Student: An arginine on a target helix, with acidic side chains nearby, marks this site. The target is immunity protein 22 of a Streptomyces polymorphic toxin system.

Target sequence: MTGIEFLASFLRTGRLHGIGIGSTLAEVDRAFRHRFVDVVDEAGKSLRRDYGFVEFYFNPGDEWVMSGCSVELHRLASGPDMAEGWARTMGVEFPRYVAWEAVREELARVPGAPELTVADQGGFLEYRAAAAHVSVIVVDDEEEERGYHAGHGDVWSVSLWAPVQAVSSGSG

Starting 67-residue minibinder: MVKIDFEAEKQSVTFTVDNGAEIKVEIEKTGEDRLNVKIYYDGHPKPDEYDVTREQFLQILDLRFGL

Backbone model:
């Protein structure tokens, strides 16, 4: 599987290897057999699991339950061997740079491509697949050359977050 | 070698990884064993950010950069 196919699937489904909002830490352990660091905040109210360029965020309870995740693609340009290690353990081959155009083309190949909205964020564009709760940060600066970080037109990150509880849904 | 003074209230450390990228790490002590850490990639203004212990920070540096 290519990293582009993996990201397109994430945009369509809100899932990384079947992992999504509501998955448990144990489910993540079974799906992601890769080296990681766990960070629990001082209050014990959140856990952040970092697999290098893929991170998962959890809320406490009877068990840790996933509330979000991110794919930090910009780290591939400056991180030694991360993509190679990931291909070995996860079976997903990421290029050093992920062009947004390539992800869009992959989305267009399959019927039912998600609707995307776009917002300008000063040197970045944010694309949102609202149904999947996934957003994509793309470098939007023609002077930004590819180097030890993502360049113009490359995906910087892709993230998923649990919908905010509709505390204000009654007010609009 | 990266040299970090964990007694410092605030510091900035810069190092070069094997492929030539310049990494800048801004470290602020936020508690007895708590750090706010920002990692900048080759001068790009958008950092990665962590709230971590000393041990977790060293583990992240190893995971990310092999340090």
């Amino acid at each position: 599987m290519t990293g582009i196919e993996f990201l397109a699937s994430f945009l369509r489904t809100g899932r990384l290897h079947g992992i999504g909002i509501g998955s448990t830490l144990a489910e993540v352990d079974r799906a992601f057999r890769h080296r990681f660091v766990d960070v629990v905040d001082e209050a014990g109210k959140s856990l952040r699991r970092d697999y290098g360029f893929v991170e998962f965020y959890f809320n406490p309870g009877d068990e840790w339950v996933m509330s979000g995740c991110s794919v930090e693609l910009h780290r591939l340009a400056s991180g030694p061997d991360m993509a190679e290690g990931w291909a070995r353990t996860m079976g997903v081959e990421f290029p050093r740079y992920v062009a947004w155009e390539a992800v869009r083309e992959e989305l267009a190949r399959v019927p039912g491509a998600p609707e995307l909205t776009v917002a300008d964020q000063g040197g970045f564009l944010e694309y949102r697949a609202a149904a999947a709760h996934v957003s994509v940060i793309v470098v939007d600066d023609e002077e930004e050359e590819r180097g030890y970080h993502a360049g113009h037109g490359d995906v910087w990150s892709v993230s998923l977050w649990a919908p905010v509880q509709a505390v204000s849904s009654g007010s609009g | 070698m990266v040299k970090i003074d964990f007694e410092a209230e605030k510091q900035s450390v810069t190092f070069t990884v094997d492929n030539g990228a310049e990494i800048k790490v801004e470290i602020e002590k936020t508690g007895e064993d708590r750090l706010n850490v920002k990692i900048y990639y080759d001068g790009h203004p958008k950092p990665d950010e962590y709230d971590v212990t000393r041990e977790q920070f060293l583990q992240i540096l190893d995971l990310r950069f092999g340090l």

Tutor: Every structure and binding outcome here comes from computation, not experiment. Each variant mutates the template, the best binder so far, and is compared with it.

Student: Binder Ala21 lies against target Ser78 and Tyr148, and binder Arg34 against target Asp41 and Glu42. What do Ala21Gln and Arg34Ser do?

Tutor: Predicted affinity falls. Gln21 hydrogen-bonds to the target backbone, but Ser34 has no steady partner and binder Asn19 loses target Tyr148. Those losses may outweigh the gain.

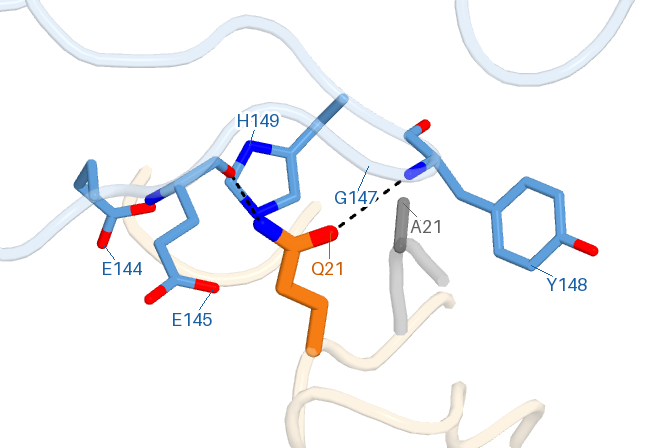
Ala21Gln near target Glu145, Tyr148 and His149, with the old side chain gray, the new orange and target residues blue. In every panel, a dashed line is a polar contact in that particular model; the text counts only contacts that most of the models share.

Student: And Ala21Val with Phe65Gln, at a helix position without steady target contact?

Tutor: This ranks worse. Val21 keeps target Tyr148 but not Ser78, so branching may fit poorly, though Gln65 could also matter.

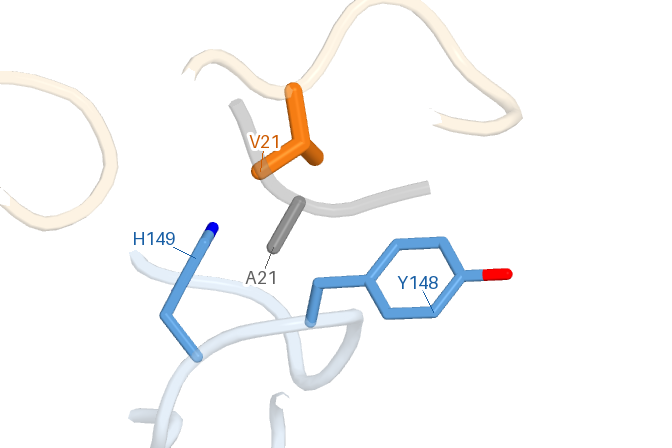
Ala21Val beside target Tyr148 and His149.

Student: What about Asp42Trp and Leu63Glu? The loop aspartate touches target Tyr148; the helix leucine rests on target Arg35, Val37, Asp50 and Gly52.

Tutor: It ranks far worse, and no reliable binding arrangement emerges. Burying a charge near target Asp50 could be costly, as could the tryptophan's bulk.

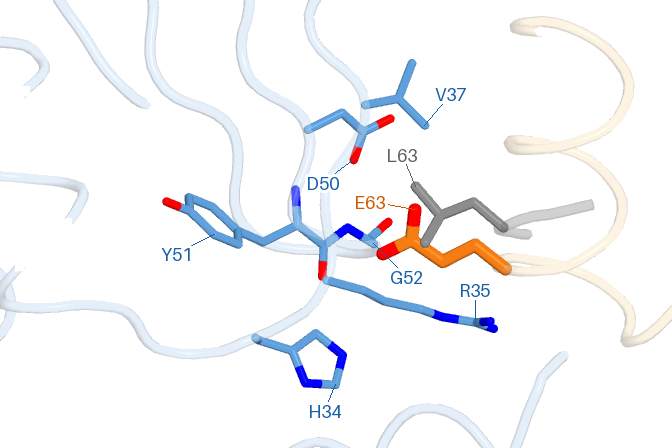
Leu63Glu among target Arg35, Val37 and Asp50.

Student: Suppose Ala21Ile accompanies Asp48Ala? That strand aspartate hydrogen-bonds to target His74 and forms a salt bridge with the helix arginine, Arg75.

Tutor: The variant is a poorer predicted binder. Ile21 keeps alanine's partners, while Ala48 loses both polar links, plausibly the larger cost.

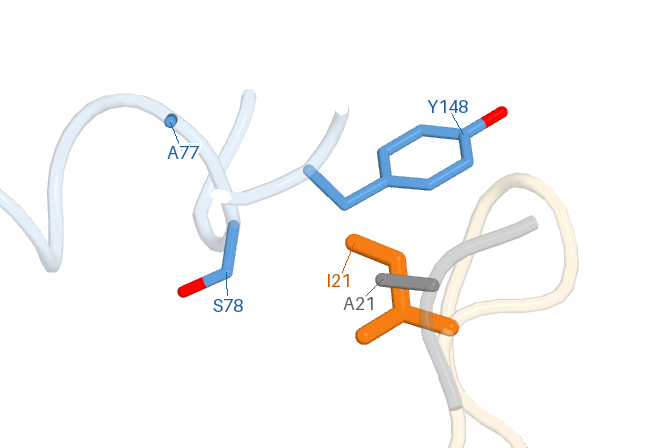
Ala21Ile beside target Ser78 and Tyr148.

Student: How do Gln56Glu and Arg64Tyr fare in the helix? The glutamine touches target Val39; the arginine pairs with target Asp50 and lies against Arg75 and Met82.

Tutor: Predicted affinity rises, and both enter the template. Glu56 still touches Val39. Tyr64 keeps the packing and hydrogen-bonds to target Asp50, Glu55 and Arg75. Removing a positive charge beside Arg75 probably helps, though neither mutation is tested alone.

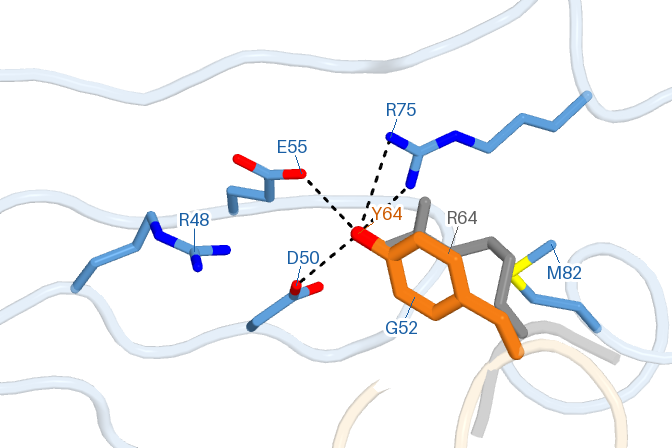
Arg64Tyr among target Asp50, Glu55, Arg75 and Met82.

Student: Then Asp42Phe, by target Tyr148, with Tyr50Trp? That strand tyrosine touches target Arg48 and hydrogen-bonds to Glu55 and Arg75.

Tutor: The pair ranks worse. Phe42 adds target His149, which binder His44 loses, and Trp50 meets target Arg48 and Asp50 without hydrogen bonds. Either ring may be too bulky.

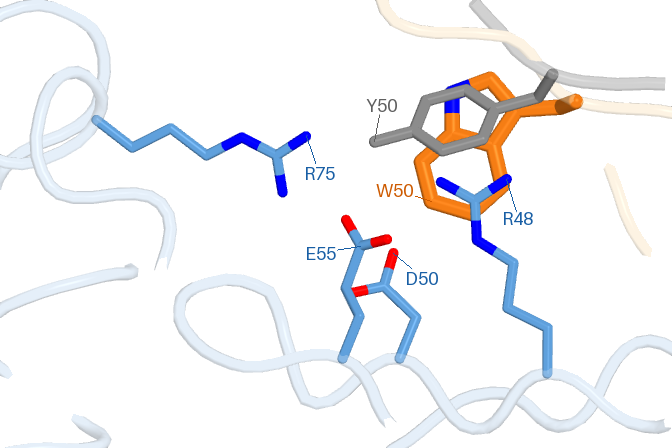
Tyr50Trp near target Arg48, Asp50, Glu55 and Arg75.

Student: And Asp42Tyr with Val52Met, whose strand valine sits against target Val39?

Tutor: Predicted affinity falls. Tyr42 keeps target Tyr148, but Met52 only grazes Val39, and binder Lys46 loses target Trp156. Looser packing may explain it.

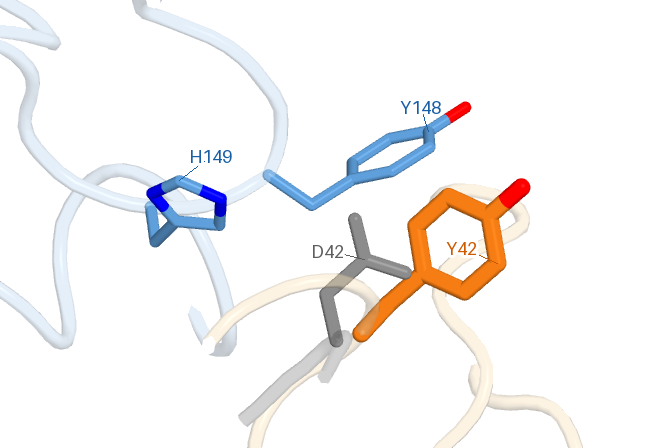
Asp42Tyr beside target Tyr148 and His149.

Student: What of Asp51Leu and Leu63Phe? The aspartate hardly reaches target Val39, while the leucine nestles among target Val37, Tyr51 and their neighbours.

Tutor: That is a far poorer predicted binder, with no dependable placement. Perhaps the leucine's niche cannot take a ring, but there are no contacts to judge by.

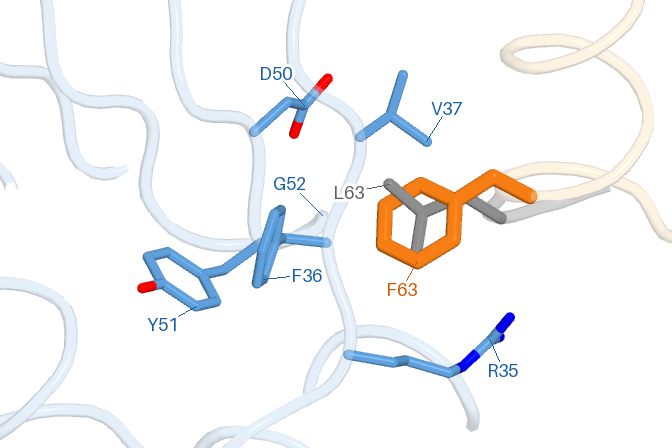
Leu63Phe among target Arg35, Val37 and Tyr51.

Student: Ala8Lys and Lys10Asn change a loop and a strand position, both without steady target contact. What happens?

Tutor: The variant ranks better and becomes the template. Neither new residue engages the target, so the contacts leave this unexplained.

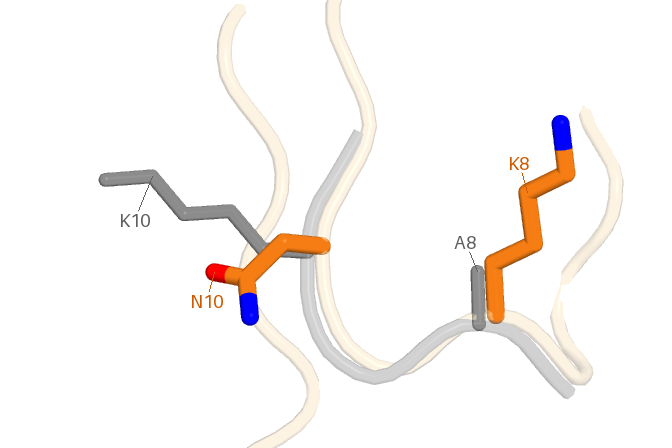
Ala8Lys and Lys10Asn, with no target residue close enough to draw.

Student: How about Asn19Asp with Asp48Glu? The loop asparagine contacts target Ser78, Pro80 and Tyr148; the aspartate holds target His74 and Arg75.

Tutor: Predicted affinity falls sharply. Glu48 keeps its links, but Asp19 retains only a glancing touch on Tyr148, and nearby packing thins. I suspect the loop's lost hold, although glutamate's extra length may contribute.

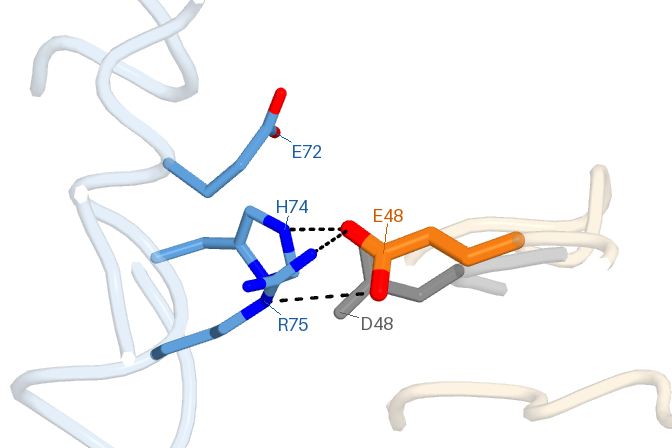
Asp48Glu near target Glu72, His74 and Arg75.

Student: And Asp18Lys with Tyr50Ile? The loop aspartate has no steady partner; the tyrosine still meets target Arg48, Glu55 and Arg75.

Tutor: This is a better predicted binder, and both carry forward. Lys18 lies against target Pro80 and forms a salt bridge with Asp81. Ile50 only brushes Arg48, which now hydrogen-bonds to binder Tyr64. The new charge pair may help, and Tyr50's hydrogen bonds appear dispensable here.

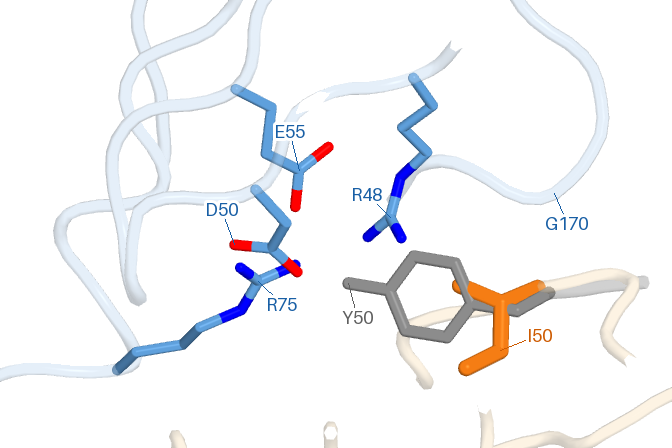
Tyr50Ile near target Arg48, Glu55 and Arg75.

Student: What follows from Tyr41Leu and Glu56Val? The strand tyrosine covers target His74, Arg75 and Ser78; the glutamate touches target Val39 and bonds to Val40's backbone.

Tutor: They rank worse. Leu41 loses His74 and Val56 loses the hydrogen bond, so reduced reach at either position could be responsible.

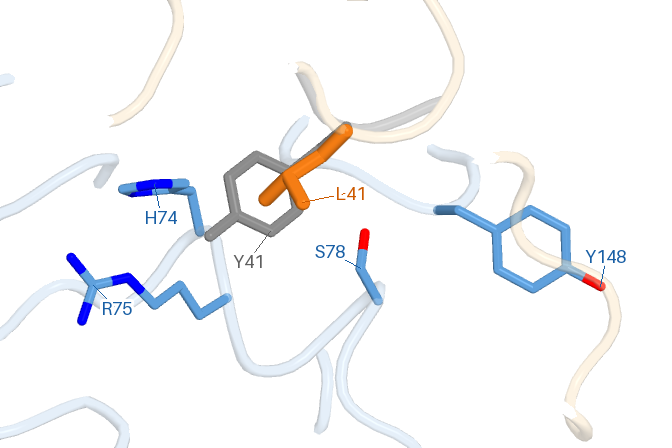
Tyr41Leu beside target His74, Arg75 and Ser78.

Student: Take Asp48Thr with Tyr64Trp. Both old residues bond to target Arg75, and the tyrosine also to target Arg48 and Asp50. The result?

Tutor: Predicted affinity falls. Thr48 scarcely reaches target His74 or Arg75. Trp64 bonds to target Asp50 and Gly52's backbone, but to neither arginine. A thinner polar network is the likely cost.

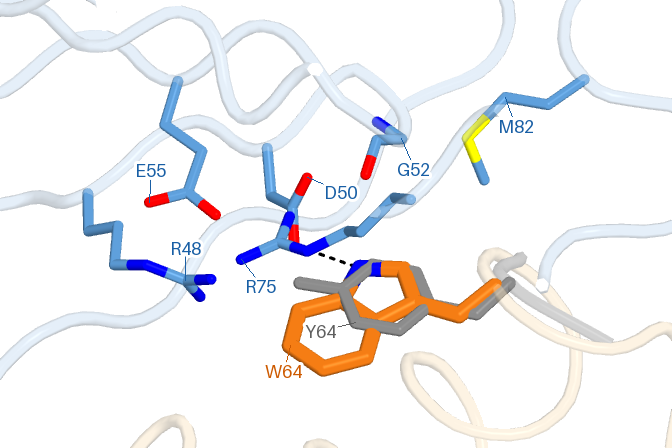
Tyr64Trp among target Arg48, Asp50, Gly52 and Arg75.

Student: And His44Ser with Leu63Val? The loop histidine touches target Glu144, His149 and Trp156; the leucine fills its niche by target Val37.

Tutor: It is a poorer predicted binder. Ser44 keeps only His149, and Val63 reaches only target Phe36 and Val37. Both may be too short.

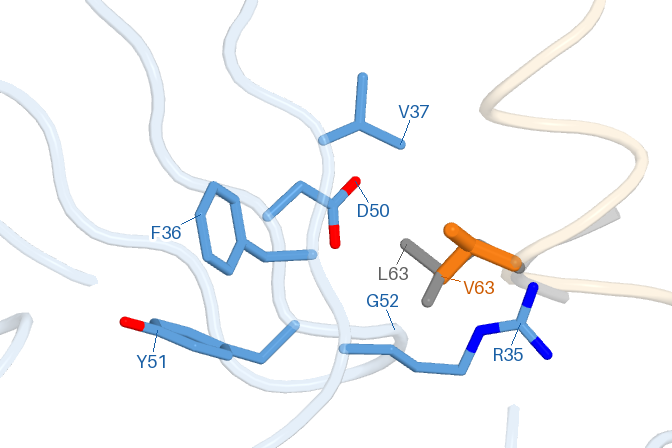
Leu63Val near target Phe36, Val37 and Asp50.

Student: What about Asp48Ile, replacing the partner of target His74 and Arg75, with Glu49Ser, where there is no steady contact?

Tutor: This ranks far worse. Ile48 merely skims Arg75, Ser49 stays unengaged, and packing is lost elsewhere. A hydrocarbon side chain presumably cannot stand in for the salt bridge.

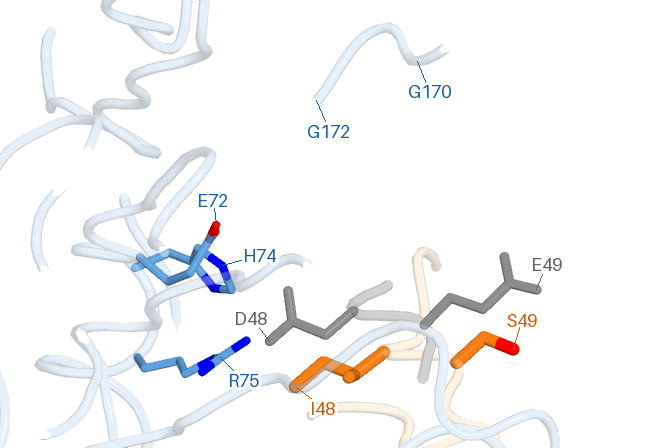
Asp48Ile and Glu49Ser with target Glu72, His74 and Arg75.

Student: How do His44Trp and Glu56His do, replacing the histidine on target Trp156 and the glutamate bonded to target Val40?

Tutor: Predicted affinity falls steeply. Trp44 adds target Phe124 and Val139, but binder Lys46 loses Trp156, and His56 lacks the backbone bond. The large ring may displace its neighbour.

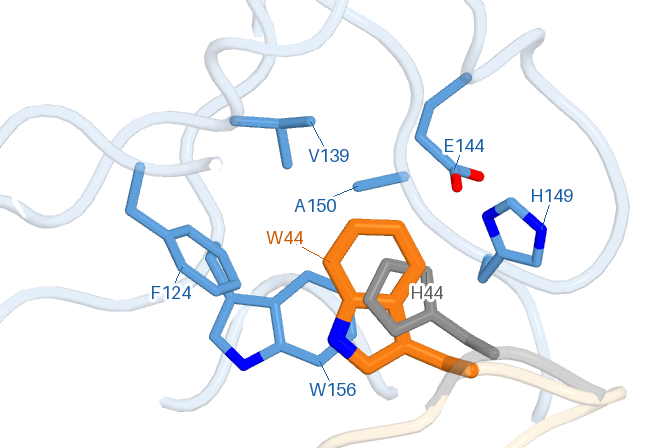
His44Trp among target Phe124, Val139 and Trp156.

Student: And Asp42Leu with His44Phe, in the loop touching target Tyr148, His149 and Trp156?

Tutor: The variant ranks far worse. Leu42 loses Tyr148, Phe44 gains target Phe124 and Val139 but drops His149, and binder Lys46 again loses Trp156. Hydrophobic replacements may pull this loop out of place.

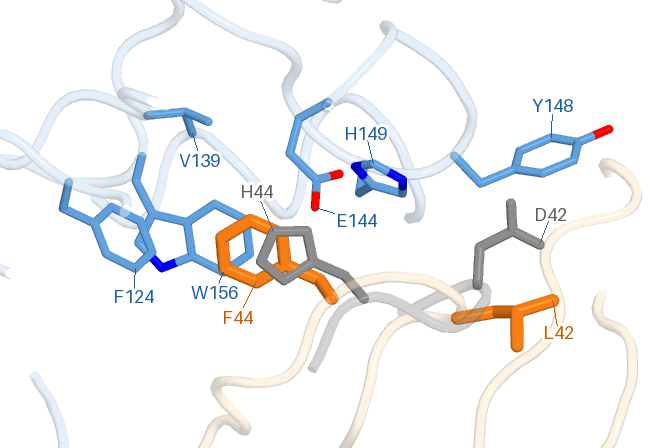
His44Phe and Asp42Leu near target Phe124, Tyr148, His149 and Trp156.

Student: Which design is best overall?

Tutor: The template carrying Ala8Lys, Lys10Asn, Asp18Lys, Tyr50Ile, Gln56Glu and Arg64Tyr, which ranks far better than the start.

Its sequence: MVKIDFEKENQSVTFTVKNGAEIKVEIEKTGEDRLNVKIYYDGHPKPDEIDVTREEFLQILDLYFGL

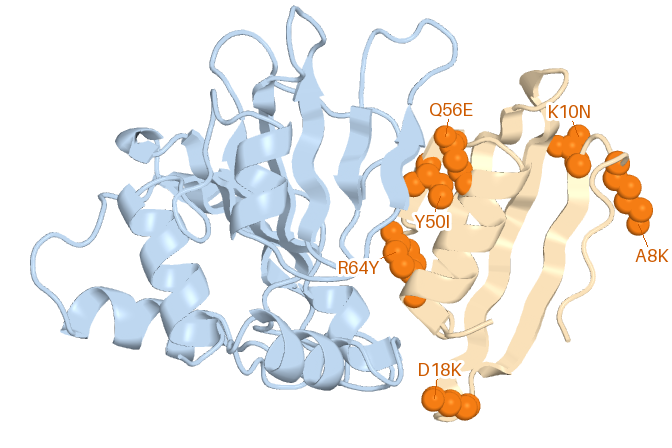
The final complex, target pale blue and binder pale orange, with side chains that differ from the start as orange spheres.

Student: So what does this target want from a binder?

Tutor: Mutations come in pairs, so individual preferences are inferences. Around target Arg75, the predictions favor a short acid at binder position 48 and tyrosines at 41 and 64, combining a salt bridge with ring packing and hydrogen bonds. Along target Val37 to Val40, they favor binder Leu63 and Val52 for snug hydrophobic contact, and Glu56 for a backbone hydrogen bond.

Binder Lys18 supplies a positive charge for target Asp81, while neutral Asn19 and small Ala21 suit target Ser78 and Tyr148. The binder's polar Asp42, His44 and Lys46 cover the target surface from Tyr148 to Trp156.

The predictions disfavor bulky hydrophobic residues in that loop, replacing Asp48, and charging or resizing Leu63. Extra contacts from one side chain can cost its neighbours theirs.